Nanobody variants against a bacterial XRE family regulator

The target was a bacterial transcriptional regulator of the XRE family. Its site was a mostly helical surface with adjoining loops, where hydrophobic side chains lay among charged ones.

Target sequence: MGLKPSYKPLEITLIRKDKTKTDLKRDLKISPATLAKMSKGENVALSVLISICEYLECKMDEVIELVEDKETPTE

Starting nanobody (VHH) sequence: QLQLVESGGGLVQAGGSLRLSCTASGSIYVMGWFRQGPGKEREFVAVIEWSDGSTYYVDSVKGRFTISRDNAKNTLYLQMNSLKSEDTAVYYCAATQSNLVGLQYWGKGTRVTVSS

Here is the predicted structure of the unmutated complex.
């Protein structure tokens, strides 16, 4: 069993807080490469997630969740 | 550019109902409603994810408002029941075509006035 991140919670939280990707780039100086990783469901540094929680005044479960990685573990 | 055209606003007595519509000119990823009351900042009301129909509401409207979509007509709806005077606002339809960007396209708004 493997888990991978999903940033679907962040997508909704941005909307609920009336914020955009531009706001994250401008106010948190998050690089375009980091945002691209989030859009693809890839890992990012915990410090990035913490800064987003502080900025949006939200909890971690409003930014990221873990979902099953359907990739089959084999030997 | 995605264009959004709202309709359905008007004057209604408290306790009444109203249905807002918004037609989009192109593809949609997420679409929803915001509102701005007199002298207030714009606030989130409700949003729906176009692909799976998942919905999200601000707490103050839960149980009273229902967001829905008609994929065939590329149209978003907001059914507003049990209206209160504090629901008086200009209601804006908004949408995005991409994930993790927030709402990028906005309609001109439709006015809803709830009288006592």
């Amino acid at each position: 069993m493997g888990l991978k991140p999903s940033y679907k919670p962040l997508e909704i939280t941005l909307i609920r807080k009336d914020k955009t990707k531009t706001d994250l780039k401008r106010d948190l100086k998050i690089s375009p490469a980091t945002l691209a990783k989030m859009s693809k469901g890839e890992n990012v540094a915990l410090s990035v997630l913490i800064s987003i929680c502080e900025y949006l005044e939200c909890k971690m479960d409003e930014v990221i969740e873990l979902v099953e990685d359907k990739e089959t573990p084999t030997e | 550019q995605l264009q959004l055209v709202e309709s359905g606003g008007g004057l209604v007595q408290a306790g009444g109902s109203l249905r807002l519509s918004c037609t989009a000119s192109g593809s949609i990823y997420v679409m929803g409603w915001f509102r701005q009351g007199p002298g207030k900042e714009r606030e989130f009301v409700a949003v729906i994810e176009w692909s799976d129909g998942s919905t999200y509401y601000v707490d103050s409207v839960k149980g009273r408002f229902t967001i829905s979509r008609d994929n065939a007509k590329n149209t978003l709806y907001l059914q507003m029941n049990s209206l209160k005077s504090e629901d008086t606002a200009v209601y804006y339809c908004a949408a995005t075509q991409s994930n993790l960007v927030g709402l990028q396209y906005w309609g001109k708004g439709t006015r809803v006035t709830v009288s006592s």

Every structure and binding outcome here was a prediction, with no experimental measurement behind it. Residues were numbered sequentially along each chain, not by an antibody scheme.

In the starting design, the first baseline, binder Val30, Phe34, Phe44, Val47 and Leu103 gathered around target Ile15. Binder Arg42 formed a salt bridge with target Asp18, as did binder Glu49 and Asp52 with target Lys8. Each design was made from the baseline, the best so far, and compared with it.

Design 1. Under L100D, the predicted interface became far weaker. Binder Leu100 had rested against target Leu10, Glu11 and Met38, whereas the aspartate variant could not be placed reliably. A carboxylate probably suited neither the hydrophobic surface nor the nearby acid. The baseline stayed.

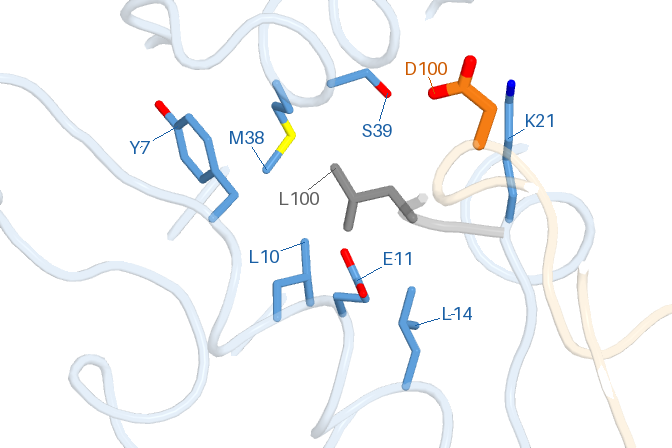
L100D, with the variant laid onto the earlier pose near target Leu10, Glu11 and Met38 (old side chain gray, new orange, target residues blue). Throughout, dashed lines are the polar contacts of just the one model drawn; the text goes by what most predictions agree on, which may be fewer bonds.

Design 2. Carrying D52W+G102S, the binder was predicted to attach far less firmly. Binder Asp52 had paired with target Lys8, and Gly102 had grazed target Ile15, Lys19 and Thr20. No dependable pose emerged. Removing the charge or crowding the glycine position could each have contributed, and neither mutation was kept.

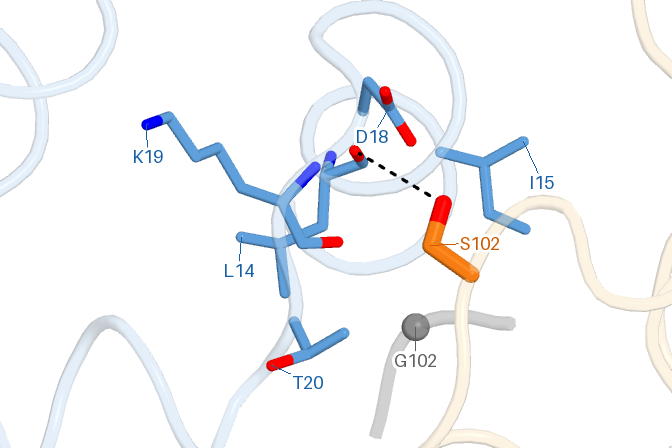
G102S beside target Ile15, Lys19 and Thr20.

Design 3. The prediction for L100F+L103I was roughly affinity-neutral. Binder Phe100 retained the contacts with target Leu10, Glu11 and Met38, and Ile103 stayed on target Ile15, suggesting that both positions tolerated other hydrophobic shapes. Binder Val47 and Val101 lost their packing against target Ile15 and Lys21, respectively. The baseline was unchanged.

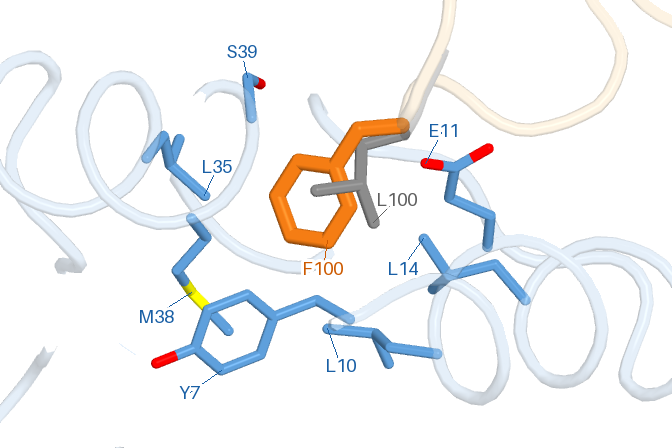
L100F among target Leu10, Glu11, Leu14 and Met38.

Design 4. Under N99Y+G102S, the modelled interface became much weaker. Binder Asn99 had hydrogen-bonded to the backbone of target Ser39, and the variant had no trustworthy placement. Tyrosine may have been too large to preserve that bond, but G102S, shared with design 2, was also suspect. Both were dropped.

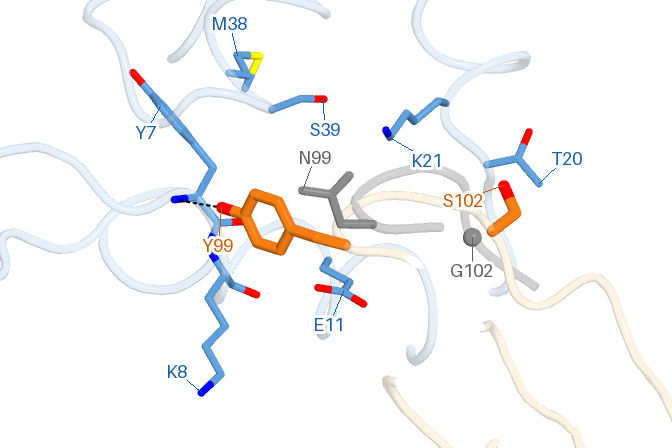
N99Y+G102S with target Glu11, Thr20, Lys21 and Ser39.

Design 5. Carrying Y56N+V101Q, the binder was expected to attach more firmly. Binder Asn56 kept the tyrosine's contact with target Ile12 and added packing and a hydrogen bond to target Arg16, plausibly because its amide suited that donor-rich side chain. Binder Gln101 kept the backbone-to-backbone bond with target Lys21 but lost valine's packing there. The backbones of binder Tyr57 and Leu100 gained bonds to target Arg16 and Glu11, respectively, while binder Tyr29 lost its bond to Glu11. Both mutations entered the baseline, their separate contributions unknown.

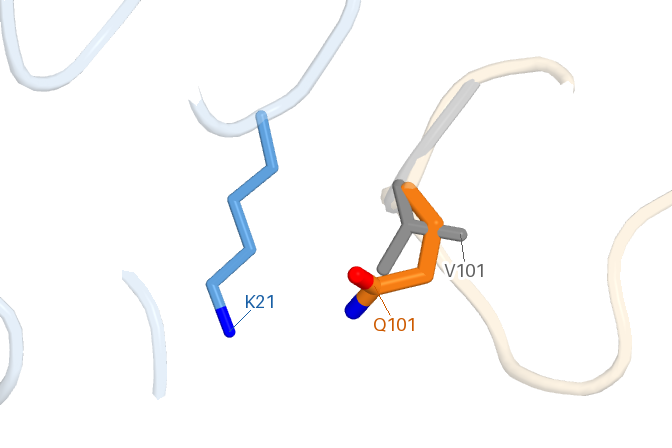
V101Q next to target Lys21.

Design 6. V30L+Q104E was computed to be affinity-enhancing. Binder Leu30 lay against target Ile15 as valine had, while Glu104 made no lasting contact where glutamine had brushed target Thr20. Target Glu11 regained its hydrogen bond with binder Tyr29 and lost the one with the Leu100 backbone. Leucine may have filled the space better, though the contacts did not settle the cause. The pair was carried forward.

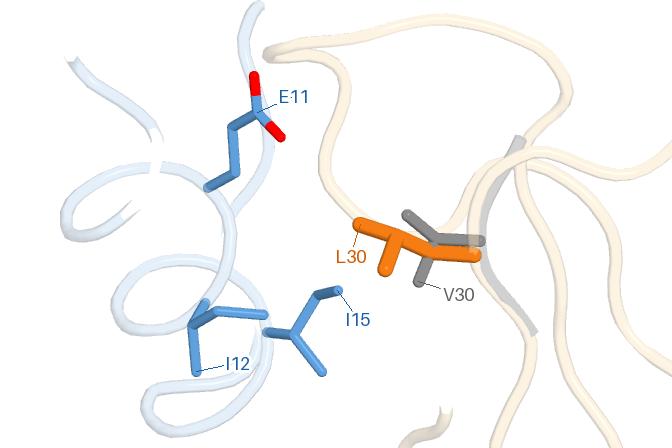
V30L near target Glu11, Ile12 and Ile15.

Design 7. Under L103E, the predicted interface weakened sharply. Binder Leu103 had covered target Ile15, but glutamate found no stable partner, probably because its charge was ill suited to that hydrophobic spot. Target Lys21 bonded to the backbone of binder Gly102 instead of Gln101, and binder Glu104 settled against target Thr20. The baseline kept leucine.

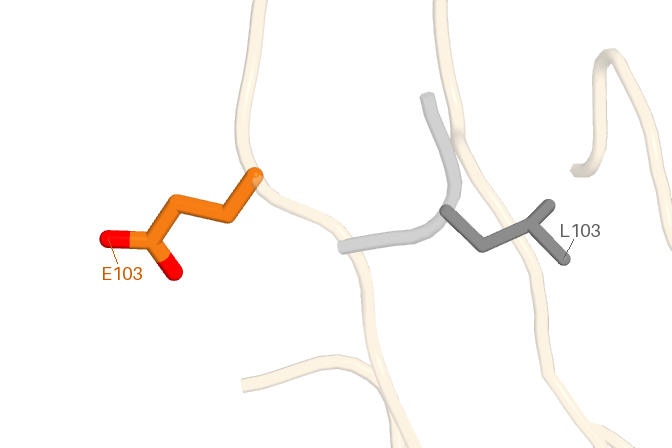
L103E, with the old binder laid onto the new pose and no target residue near enough to draw.

Design 8. Carrying Y29L+E49Q, the binder was predicted to hold less firmly. Binder Tyr29 had offered target Glu11 packing and a hydrogen bond, and Glu49 had formed a salt bridge with target Lys8. The replacements only skimmed those partners, consistent with removing a hydroxyl and a charge. Binder Gln101 also lost its backbone bond to target Lys21. Neither mutation was retained.

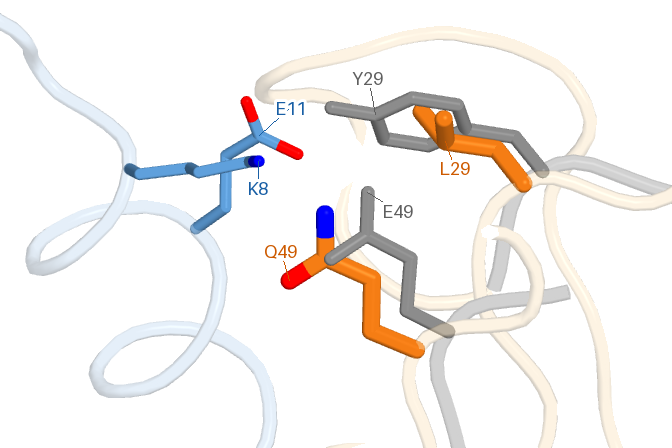
Y29L+E49Q with target Lys8 and Glu11.

Design 9. The prediction for G102L was strongly affinity-reducing. Binder Gly102 had sat just within reach of target Leu14, Ile15, Lys19, Thr20 and Lys21, and the leucine variant yielded no reliable complex. There was probably too little room for a side chain, and glycine remained.

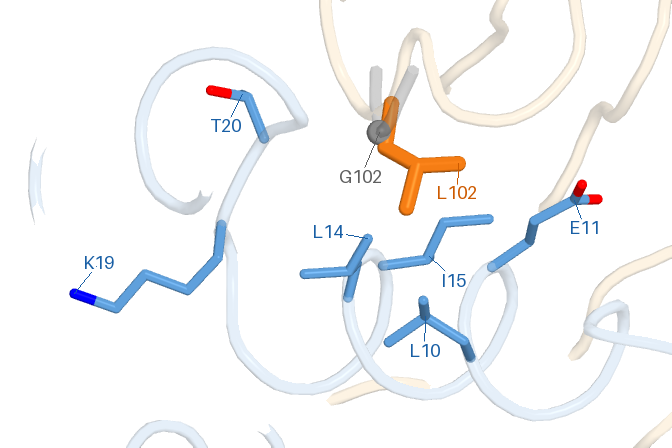
G102L beside target Leu14, Ile15, Lys19 and Thr20.

Design 10. Under N99P+L100D, the computed interface became far weaker. Binder position 99 lost its hydrogen bond and packing with target Ser39, while position 100 left the target's Leu10 and Met38 patch. Both made only glancing contacts, and binder Gln101 lost its bond to target Lys21. Proline may have distorted the loop, but L100D alone had already been damaging. The baseline stood.

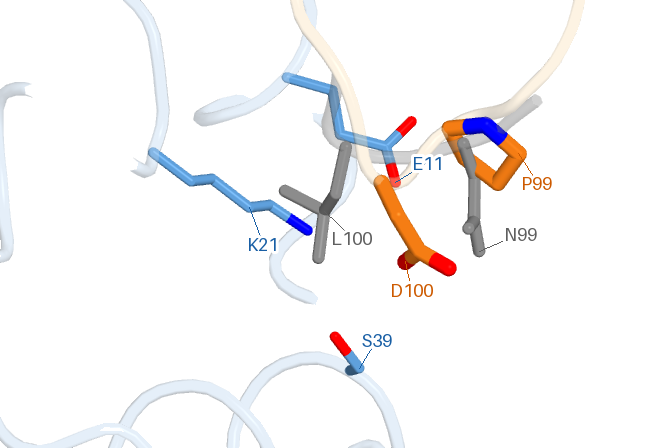
N99P+L100D, with the old binder laid onto the new pose near target Glu11, Lys21 and Ser39.

Design 11. Carrying Y29V+N56D, the binder was expected to attach much less firmly. Binder Tyr29 and Asn56 had hydrogen-bonded to target Glu11 and Arg16, respectively, and the variant could not be positioned with confidence. Valine lacked the hydroxyl, and aspartate may have been unfavorable beside target Ile12 despite the nearby arginine. Their effects were not separated, and both were discarded.

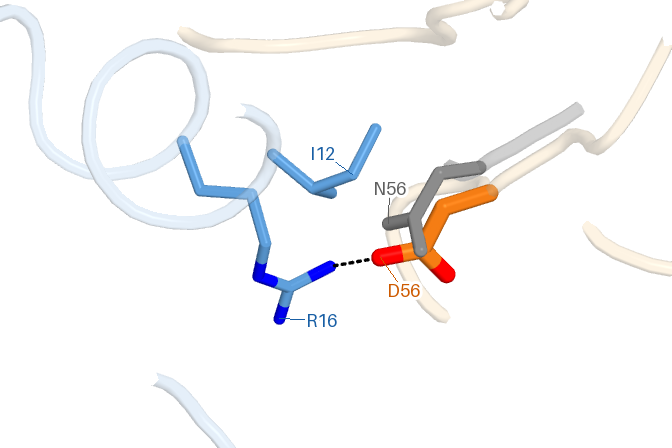
N56D with target Ile12 and Arg16.

Design 12. Q101W was modelled as affinity-reducing. Binder Trp101 lost the backbone bond to target Lys21 and only grazed that residue. Binder Asn99 also let go of target Ser39, and Leu100 of target Leu10, suggesting that the bulky ring displaced the neighboring stretch of loop. Glutamine stayed.

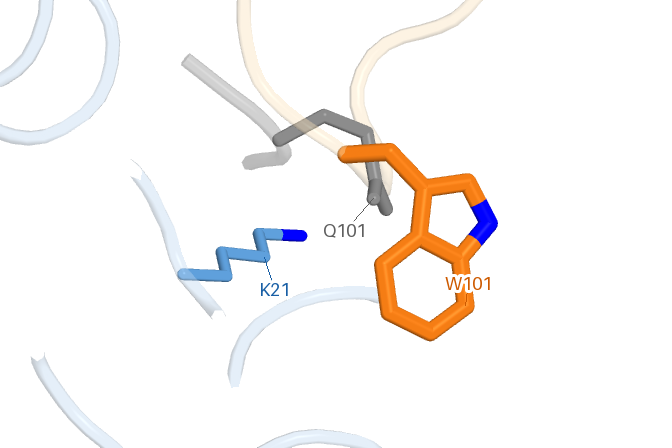
Q101W next to target Lys21.

Design 13. Under L103M, the predicted interface became stronger. Binder Met103 lay against target Ile15 just as leucine had, so the contacts alone did not explain the gain. The flexible, unbranched side chain may have fitted that surface more closely. The mutation joined the baseline.

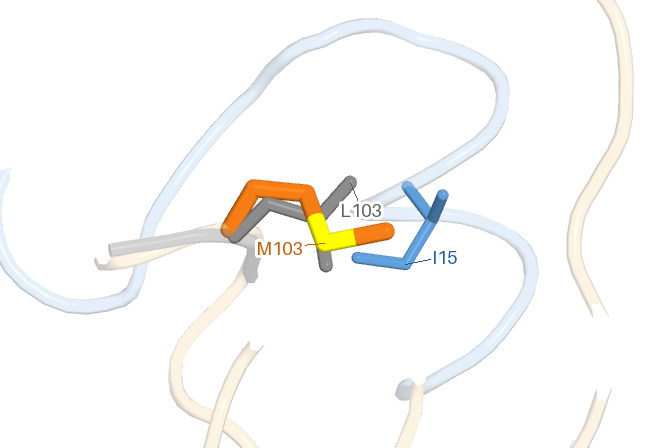
L103M beside target Ile15.

Design 14. Carrying G102R, the binder was computed to attach far less firmly. Binder Gly102 had lightly touched target Leu14, Ile15, Lys19 and Thr20, and arginine left the binding mode unresolved. As with leucine at this position, crowding was the likely cause. The baseline kept glycine.

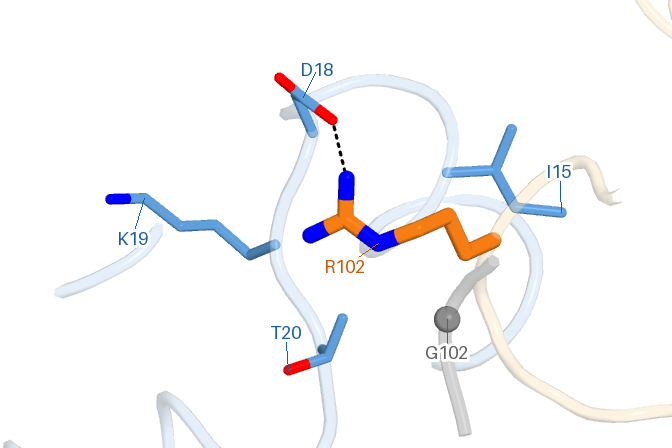
G102R near target Ile15, Asp18, Lys19 and Thr20.

Design 15. The prediction for L100K was strongly affinity-reducing. Binder Lys100 gave up leucine's packing against target Leu10, Glu11, Met38 and Ser39. Binder Asn99 gained hydrogen bonds to target Glu11 and Lys21, and Gln101 exchanged its backbone bond with target Lys21 for a bond to Thr22. These polar contacts apparently could not replace a hydrophobic anchor, and leucine was retained.

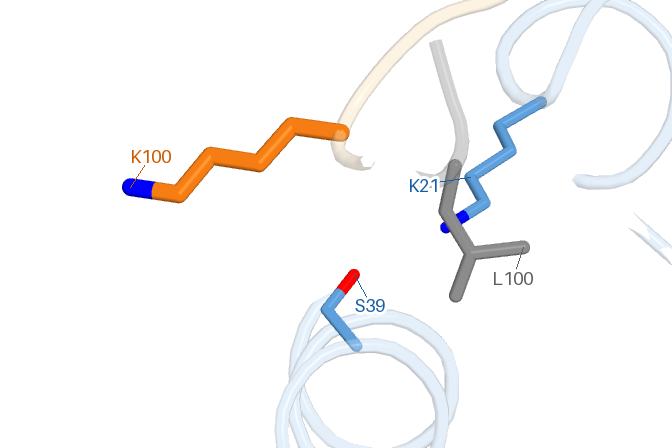
L100K, with the old binder laid onto the new pose near target Lys21 and Ser39.

Design 16. Under L30G+L100D, the modelled interface became much weaker. In this baseline, binder Leu30 rested on target Ile12 and Leu100 on the patch around target Leu10 and Met38. No credible pose was found without these two hydrophobic side chains. Since L100D had been harmful alone, the cost of glycine remained unclear. Neither was adopted.

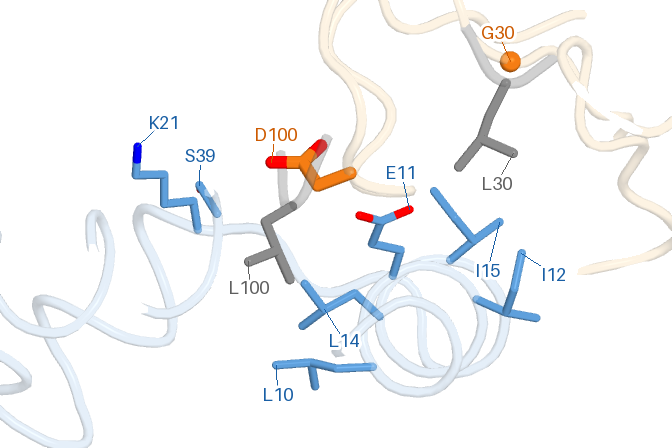
L30G+L100D, with the variant laid onto the earlier pose near target Leu10, Glu11, Ile12 and Ile15.

The best overall was design 13, which carried V30L+Y56N+V101Q+L103M+Q104E. Its predicted binding was far better than that of the start, and its interface was modelled with confidence.

Final sequence: QLQLVESGGGLVQAGGSLRLSCTASGSIYLMGWFRQGPGKEREFVAVIEWSDGSTNYVDSVKGRFTISRDNAKNTLYLQMNSLKSEDTAVYYCAATQSNLQGMEYWGKGTRVTVSS

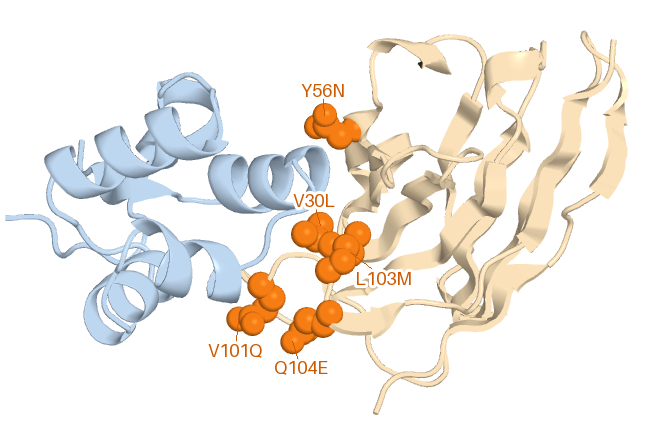
The whole final complex, with the target pale blue, the binder pale orange and side chains differing from the start as orange spheres.

The predictions favored hydrophobic cover over two parts of the target. Target Ile15 was met by binder Phe34, Phe44, Val47 and position 103, preferably methionine, with binder Leu30 on neighboring Ile12. The target's Leu10 and Met38 patch called for a nonpolar residue at binder position 100, where leucine served and phenylalanine appeared tolerated.

Around that core, the favored design kept salt bridges from binder Arg42 to target Asp18 and from binder Glu49 to target Lys8. Binder Tyr29, Asn56 and Asn99 hydrogen-bonded to target Glu11, Arg16 and the Ser39 backbone, respectively, although none of these binder positions was varied alone. The predictions also favored glycine at binder position 102 and a residue at 101 that preserved the backbone bond to target Lys21. They argued against either charge at 100, glutamate at 103, tryptophan at 101 and added bulk at 102.